Nanobody variants against a Streptomyces anti-sigma factor antagonist

The target is an anti-sigma factor antagonist from Streptomyces, possibly a single domain of the protein. The site is a mostly helical surface with adjoining loops, and it mixes charged and hydrophobic side chains.

Target sequence: MGSTPRCARGEPVNDLTVVTQQYTDRAFITVRGEMDLHSCPRLARAAAMIPLGGKRLYIDLSGVPFMDSSGLNLLIWLHRRLDAEGGLLSVTGLQSQPERLLHITETHTLLTTAAKSLA

Starting nanobody (VHH) sequence: EVQLVESGGGLVQPGGSLTLSCAASGSSIIDNDVAWYRQAPGKKRELVAGILTDGNTVYMDSVKGRFTISRDNAKNSVYLQMNSLRAEDTAVYYCTAVRKNSDTGRYENYWGQGTLVTVSS

Predicted starting complex, target first:
Amino acid sequence: MGSTPRCARGEPVNDLTVVTQQYTDRAFITVRGEMDLHSCPRLARAAAMIPLGGKRLYIDLSGVPFMDSSGLNLLIWLHRRLDAEGGLLSVTGLQSQPERLLHITETHTLLTTAAKSLA
Amino acid sequence: EVQLVESGGGLVQPGGSLTLSCAASGSSIIDNDVAWYRQAPGKKRELVAGILTDGNTVYMDSVKGRFTISRDNAKNSVYLQMNSLRAEDTAVYYCTAVRKNSDTGRYENYWGQGTLVTVSS
């Protein structure tokens, strides 16, 4: 037994690795592991700690082989929040299963677009 | 090329149930991810539920616990069981099948013509 058991509910130890890098006009979140109901709160907390108003947020999912509806819902929520605050969410590095999920839900263009939609 | 035909829509009272079917023809749907969408008058089309080829499912929050998507590859069909129906579930329901074209790397969507569900007292 190491030093730290997992939390009582919903935060599995080291199931999802989330690394953030912040810059003046943008932020990056790099994610590794599976995005599901138990692991997504770690990503949600990381995103909540970044002042997102007016910024571009890039989420690199190249380390994510699996995503369920909890993961998708989090990305949509972040997109909506960033859009409402004048920012932009862009998801990059999609592996096969997450990419198929985004296509079947018609959220792929919404979540992967890196440019403003109109003048 | 796959063709999709939805059926099972109709008029139902609030709290009632319907089963929608999406029957595919022209080719097998076994390698396709499939989803149900709905569109109410004057609103954008929205996802209801999806089922991937590996059996993983996704549901919009407002239908979770009430709707169940399932796949029967032997019948080349996908189903949406809708329980505890509400007036806000009134819409035309469409199924779509999605696959990646191995030659171009692009995803292709095939859509049915839709089936109307009306939930009204």

All structures and binding effects described here are computed, not measured. Residues are numbered sequentially along each chain, without an antibody numbering scheme. Mutations are always in the binder, and each variant is built on and compared with the incumbent, the best design so far.

Problem: What does Asp33→Glu, in CDR1, do to the starting design?

Solution: Predicted affinity is lower. Asp33 forms a salt bridge with target Arg100 and rests against target Ile104, whereas the variant cannot be placed reliably. Glutamate keeps the charge but adds a methylene, which suggests that reach matters here.

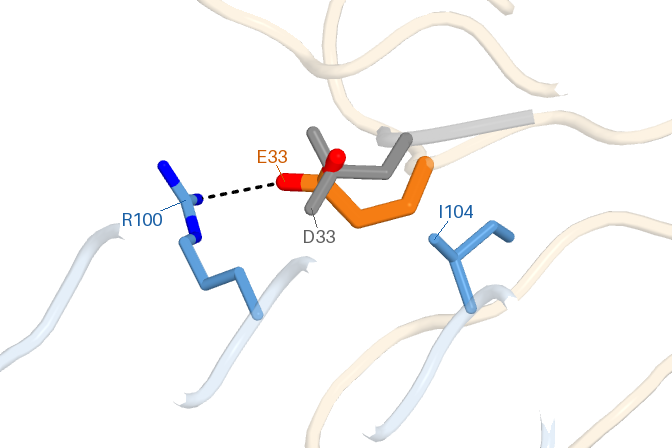
Asp33→Glu beside target Arg100 and Ile104, with the old side chain gray, the new one orange and target residues blue. Here and below, any dashes link polar atoms that lie close in one sampled model; only those that persist from model to model count as bonds in the text.

Problem: How does Asp54→Phe + Tyr107→His, spanning CDR2 and CDR3, fare?

Solution: The pair is expected to hurt. Asp54 only grazes target Gln97, while Tyr107 lies across target Glu99, Arg100 and His103 and hydrogen-bonds to Glu99. The smaller histidine may cover that patch less well, but the variant's placement is uncertain and neither mutation is tested alone.

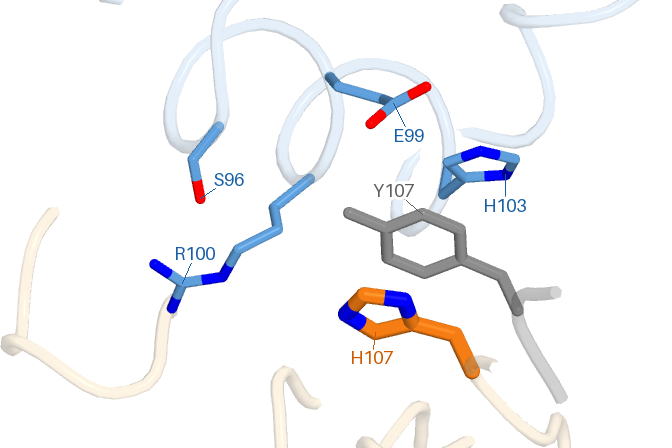
Tyr107→His, overlaid on the earlier pose, with target Glu99, Arg100 and His103.

Problem: What follows from Asp33→Leu?

Solution: The mutation is computed to be unfavorable, and no dependable complex emerges. Leucine branches much as aspartate does and could in principle suit target Ile104, but it has no charge to offer target Arg100. Losing that salt bridge is a likely cost.

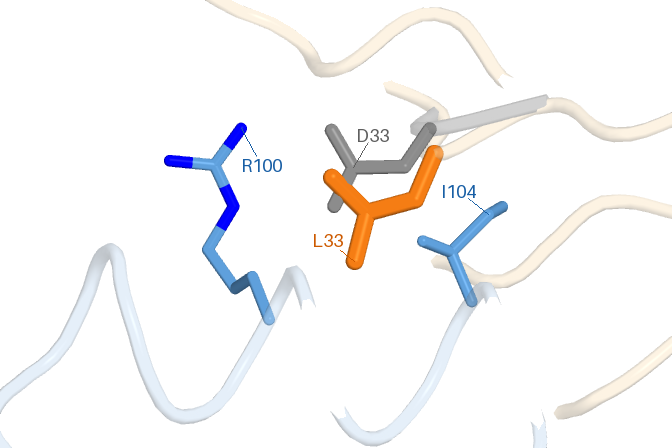
Asp33→Leu, overlaid on the earlier pose, with target Arg100 and Ile104.

Problem: Does Asp33→Lys + Val34→Tyr, both in CDR1, help or hurt?

Solution: It is predicted to impair binding. Lysine puts a positive charge where aspartate pairs with target Arg100, and bulky tyrosine replaces a valine that hardly reaches target Ile104. Repulsion or crowding could be responsible, and there is no trustworthy pose to distinguish them.

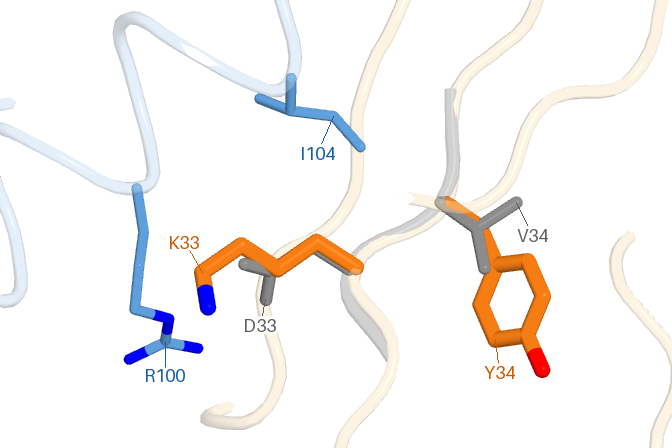
Asp33→Lys + Val34→Tyr, overlaid on the earlier pose, with target Arg100 and Ile104.

Problem: What is the effect of Val34→Asn?

Solution: Predicted affinity is about the same, so the starting design remains the incumbent. Both residues merely brush target Ile104, which may be why exchanging a nonpolar side chain for a polar one of similar size matters little.

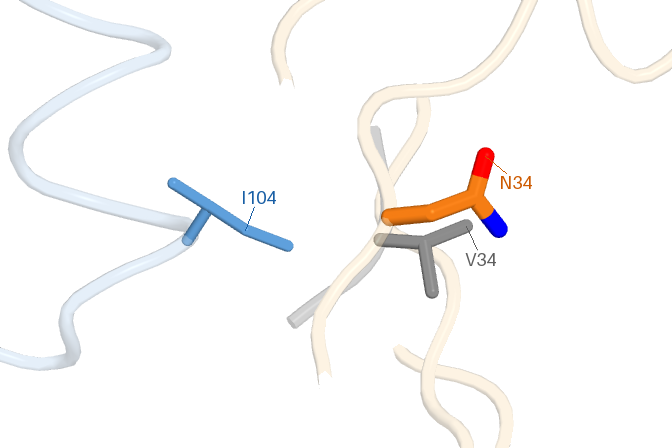
Val34→Asn near target Ile104.

Problem: What happens when Tyr107→Phe removes a hydroxyl from CDR3?

Solution: Predicted affinity is higher, and this variant becomes the incumbent. The hydrogen bond to target Glu99 goes, but the ring still covers target Glu99, Arg100 and His103. Binder Val98 now also touches His103, and binder Asn109 hydrogen-bonds to it. The ring seems to matter more than its hydroxyl, and the gain may come from these neighbors settling in.

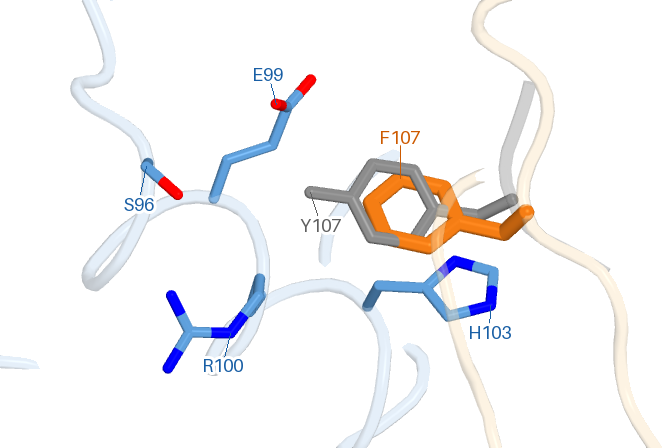
Tyr107→Phe with target Glu99, Arg100 and His103.

Problem: How does Val98→Tyr, in CDR3, compare with the new incumbent?

Solution: It is computed to be unfavorable. Tyrosine meets target His103 and Ile104 as valine does, and binder Leu52 gains contact with Ile104, but binder Asn109 loses its hydrogen bond to His103. The larger ring may disturb the fit nearby.

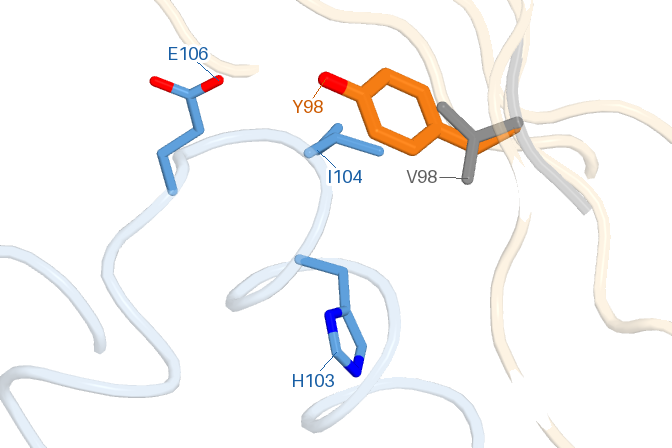
Val98→Tyr with target His103, Ile104 and Glu106.

Problem: What comes of Phe107→Leu + Asn109→Arg, both in CDR3?

Solution: Predicted affinity is lower. Leu107 reaches only target His103, giving up target Glu99 and Arg100. Arg109 hydrogen-bonds to the backbone of His103, the residue asparagine also engages, and leans on target Glu106. Meanwhile binder Val98 loses touch with His103, and binder Lys100 loses a salt bridge to Glu99. The missing ring is a plausible cause, though the two mutations are not separated.

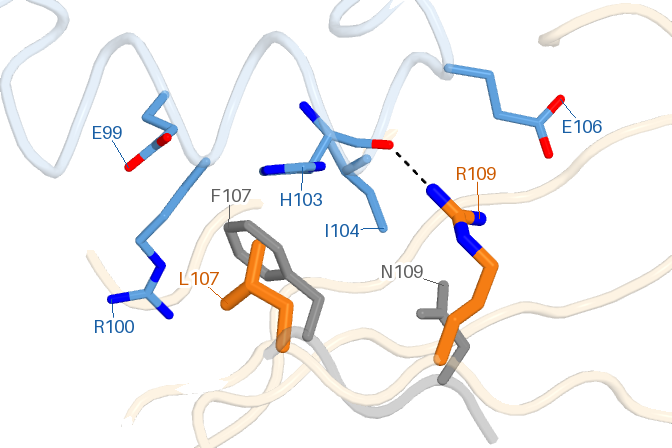
Phe107→Leu + Asn109→Arg with target Glu99, Arg100, His103 and Glu106.

Problem: How does the design respond to Asp33→Pro?

Solution: The mutation is expected to hurt badly, and the binder's position becomes uncertain. Proline cannot keep the salt bridge to target Arg100, and its ring restricts the backbone, which might also reshape CDR1 beside target Ile104.

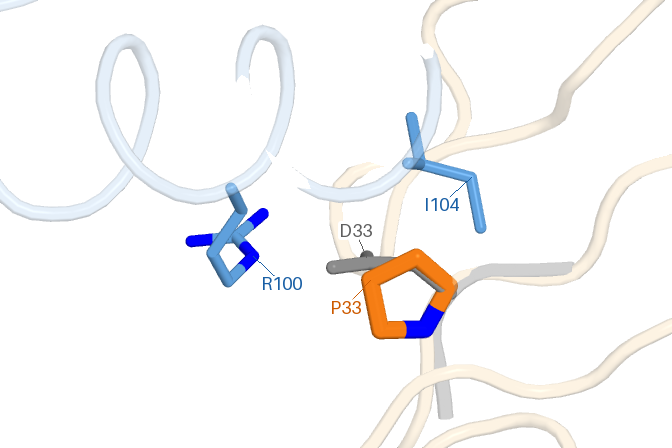
Asp33→Pro, overlaid on the earlier pose, with target Arg100 and Ile104.

Problem: What does Val34→Leu + Asn109→Arg do?

Solution: The pair is predicted to improve binding, and both mutations join Phe107 in the incumbent. Leu34, like valine, scarcely meets target Ile104. Where Asn109 hydrogen-bonds to target His103, Arg109 bonds to the backbone of His103 and Ile104 and forms a salt bridge with target Glu106, although binder Val98 slips off His103. Arginine's long, positive side chain suits backbone carbonyls beside an acid, so it is the likelier contributor, but no variant isolates it.

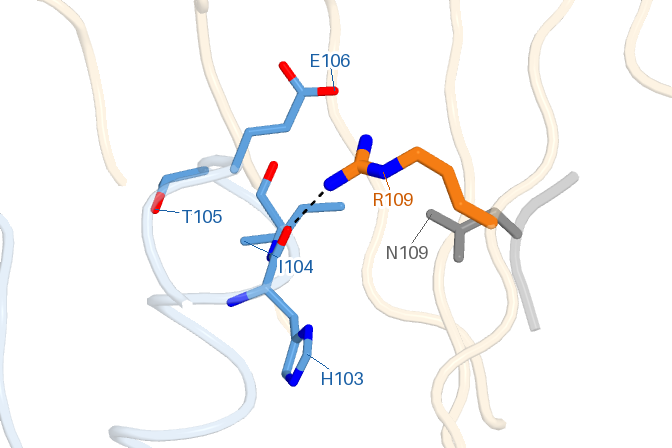
Asn109→Arg with target His103, Ile104, Thr105 and Glu106.

Problem: Where does Val98→Trp rank?

Solution: Predicted affinity is much lower. Tryptophan keeps valine's contact with target Ile104 and adds target His103, and binder Leu52 also reaches Ile104. However, binder Arg109 loses its hydrogen bonds to the backbone of both residues. As with tyrosine, extra bulk here appears to come at the expense of neighboring polar bonds.

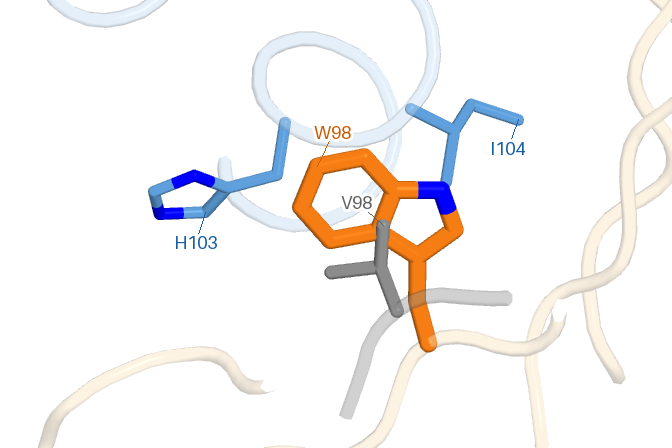
Val98→Trp with target His103 and Ile104.

Problem: What happens when Phe107→Tyr returns the hydroxyl?

Solution: Predicted binding is essentially unchanged, and the incumbent keeps Phe107. Either ring covers target Glu99, Arg100 and His103. Tyrosine regains the hydrogen bond to Glu99, and binder Leu52 picks up target Ile104. Phenylalanine's earlier advantage thus seems to depend on the surrounding sequence.

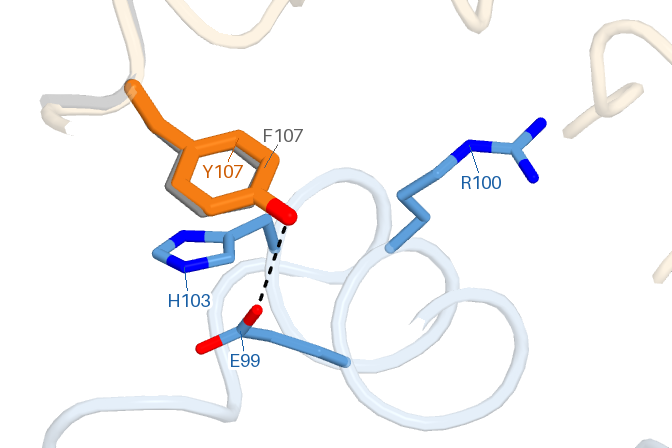
Phe107→Tyr with target Glu99, Arg100 and His103.

Problem: How does Val58→Phe + Arg109→Gln, in CDR2 and CDR3, fare?

Solution: It is computed to be strongly unfavorable, with no reliable placement on the target. Val58 sits against target Ser69 and Leu101, where a phenyl ring may not fit. Neutral glutamine cannot replace arginine's salt bridge to target Glu106 and may miss its backbone bonds too. Either mutation could account for the drop.

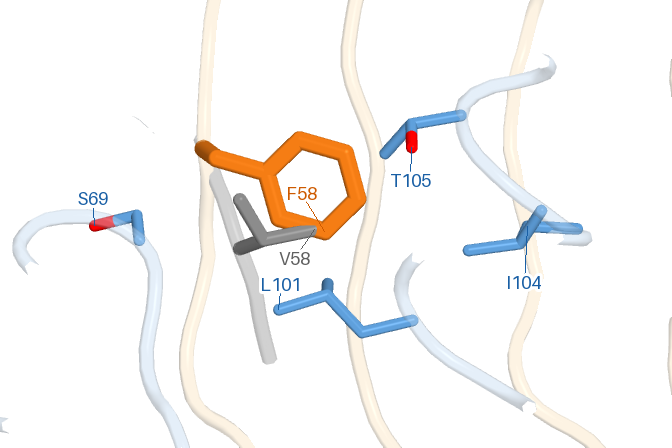
Val58→Phe with target Ser69, Leu101, Ile104 and Thr105.

Problem: What is the result of Phe107→Ser?

Solution: It is predicted to impair binding severely. Phenylalanine spans target Glu99, Arg100 and His103, while serine only skims His103. Long charged side chains have nonpolar stems that a broad ring can cover, and serine is probably too small to do so.

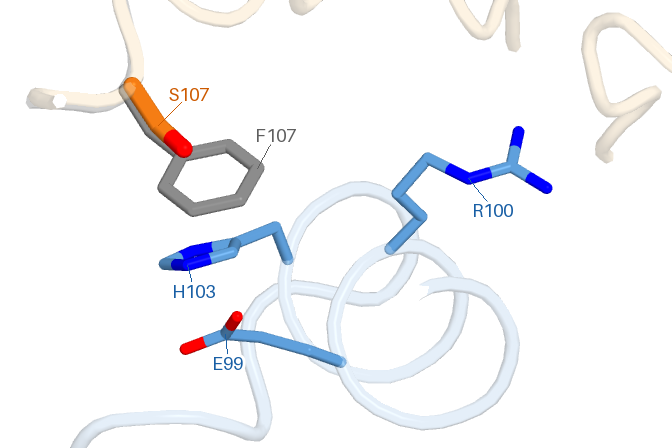
Phe107→Ser with target Glu99, Arg100 and His103.

Problem: Does Asp33→Thr help or hurt?

Solution: Predicted affinity is far lower, and the complex is poorly defined. Threonine is small and can hydrogen-bond, but it cannot reproduce the ion pair with target Arg100. Taken with the other replacements, this suggests that the position needs both aspartate's charge and its short length.

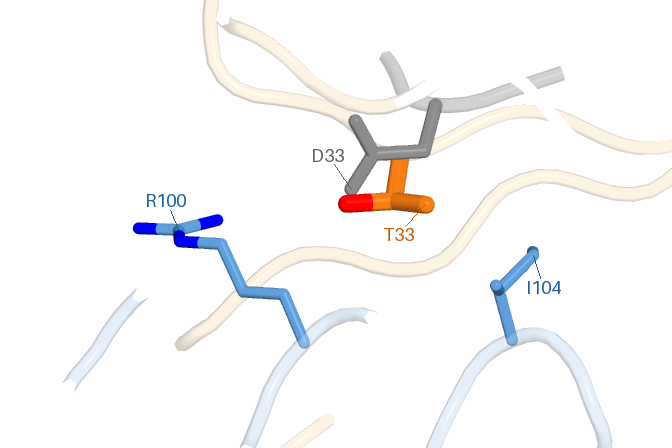
Asp33→Thr with target Arg100 and Ile104.

Problem: What follows from Ala35→Val + Val58→Leu, in CDR1 and CDR2?

Solution: The pair is expected to hurt greatly. In the incumbent, Ala35 lies against target Ile104, and Val58 against target Ser69 and Leu101. Both mutations keep the hydrophobic character and add volume, so crowding is plausible, but the variant yields no credible pose and the blame cannot be divided.

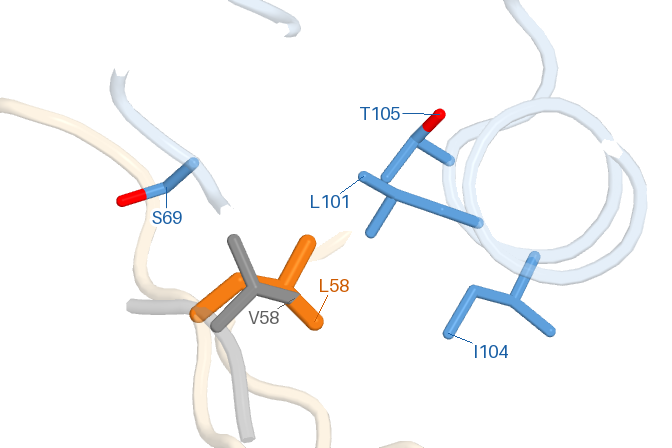
Val58→Leu with target Ser69, Leu101, Ile104 and Thr105.

Problem: What does Asp54→Glu, in CDR2, do?

Solution: It is computed to be favorable and is carried into the incumbent. Asp54 makes only glancing contact with target Gln97, whereas Glu54 forms a salt bridge with target Arg100. The added methylene probably brings the charge within reach. The same exchange is unfavorable at position 33, where aspartate already reaches that arginine.

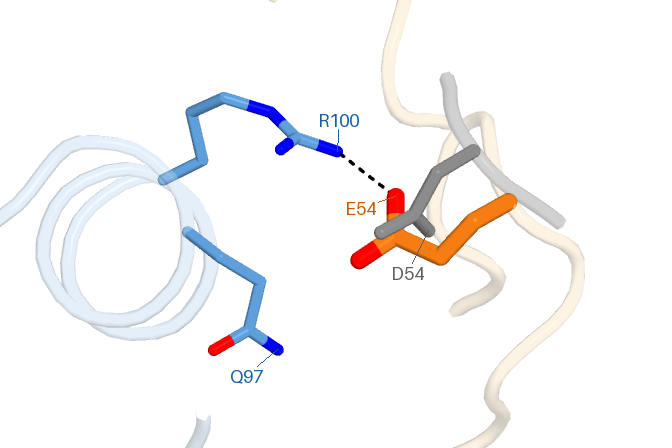
Asp54→Glu with target Gln97 and Arg100.

Problem: How does Leu52→Phe, also in CDR2, compare?

Solution: Predicted affinity is lower. Leucine rests on target Gln97 and Leu101, while phenylalanine meets target Arg100, Leu101 and Ile104. Binder Trp111 gains contact with target Glu106, but binder Arg109 loses its salt bridge there and binder Val58 leaves target Ser69. The ring may shift the binder enough to loosen distant contacts.

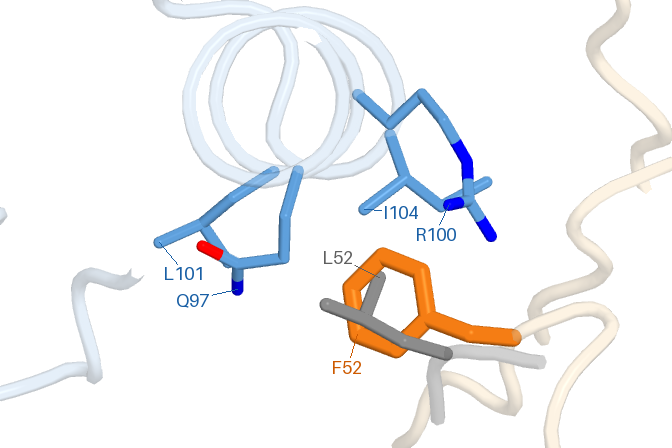
Leu52→Phe with target Gln97, Arg100, Leu101 and Ile104.

Problem: What is the effect of Ala35→Glu?

Solution: It is predicted to impair binding sharply. The binder adopts a different pose, in which Glu35 forms a salt bridge with target Arg56 and a hydrogen bond with target Tyr58. Alanine's place against hydrophobic target Ile104 probably cannot hold a larger, charged group, and the new contacts do not appear to compensate.

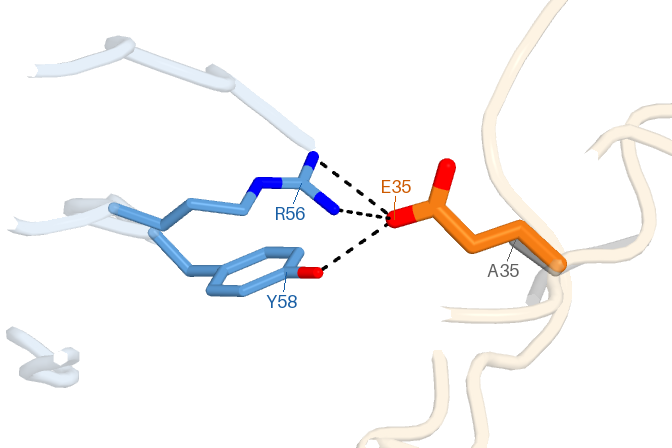
Ala35→Glu, with the old binder overlaid on the new pose, beside target Arg56 and Tyr58.

The best design overall carries Val34→Leu + Asp54→Glu + Tyr107→Phe + Asn109→Arg. Its predicted affinity is much higher than that of the start, and its interface is modelled with confidence.

Final sequence: EVQLVESGGGLVQPGGSLTLSCAASGSSIIDNDLAWYRQAPGKKRELVAGILTEGNTVYMDSVKGRFTISRDNAKNSVYLQMNSLRAEDTAVYYCTAVRKNSDTGRFERYWGQGTLVTVSS

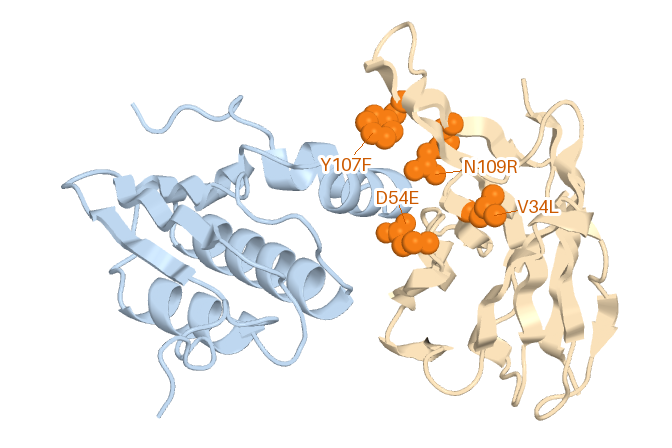
The whole final complex, with the target pale blue, the binder pale orange and side chains that differ from the start as orange spheres.

The predictions favor a binder that surrounds target Ile104 with compact side chains and complements the charges nearby. Binder Ala35 and Val98 lie against that isoleucine, and framework Tyr37 hydrogen-bonds to its backbone. Target Arg100 is best served by a short acid at binder position 33 and a longer one at 54, alongside a hydrogen bond from binder Thr53. Binder Arg45 and Arg109 pair with target Glu106, and binder Lys100 with target Glu99. Binder position 107 calls for a broad aromatic ring, phenylalanine or tyrosine, while position 34 appears more tolerant.

The predictions argue against replacing binder Asp33, shrinking the ring at 107, putting glutamate at 35, or placing aromatics at 52 or 98. Enlarging binder Val58 also looks risky, although it is tried only alongside other mutations. On this surface, added bulk that gains a local contact is often computed to cost a hydrogen bond or salt bridge elsewhere.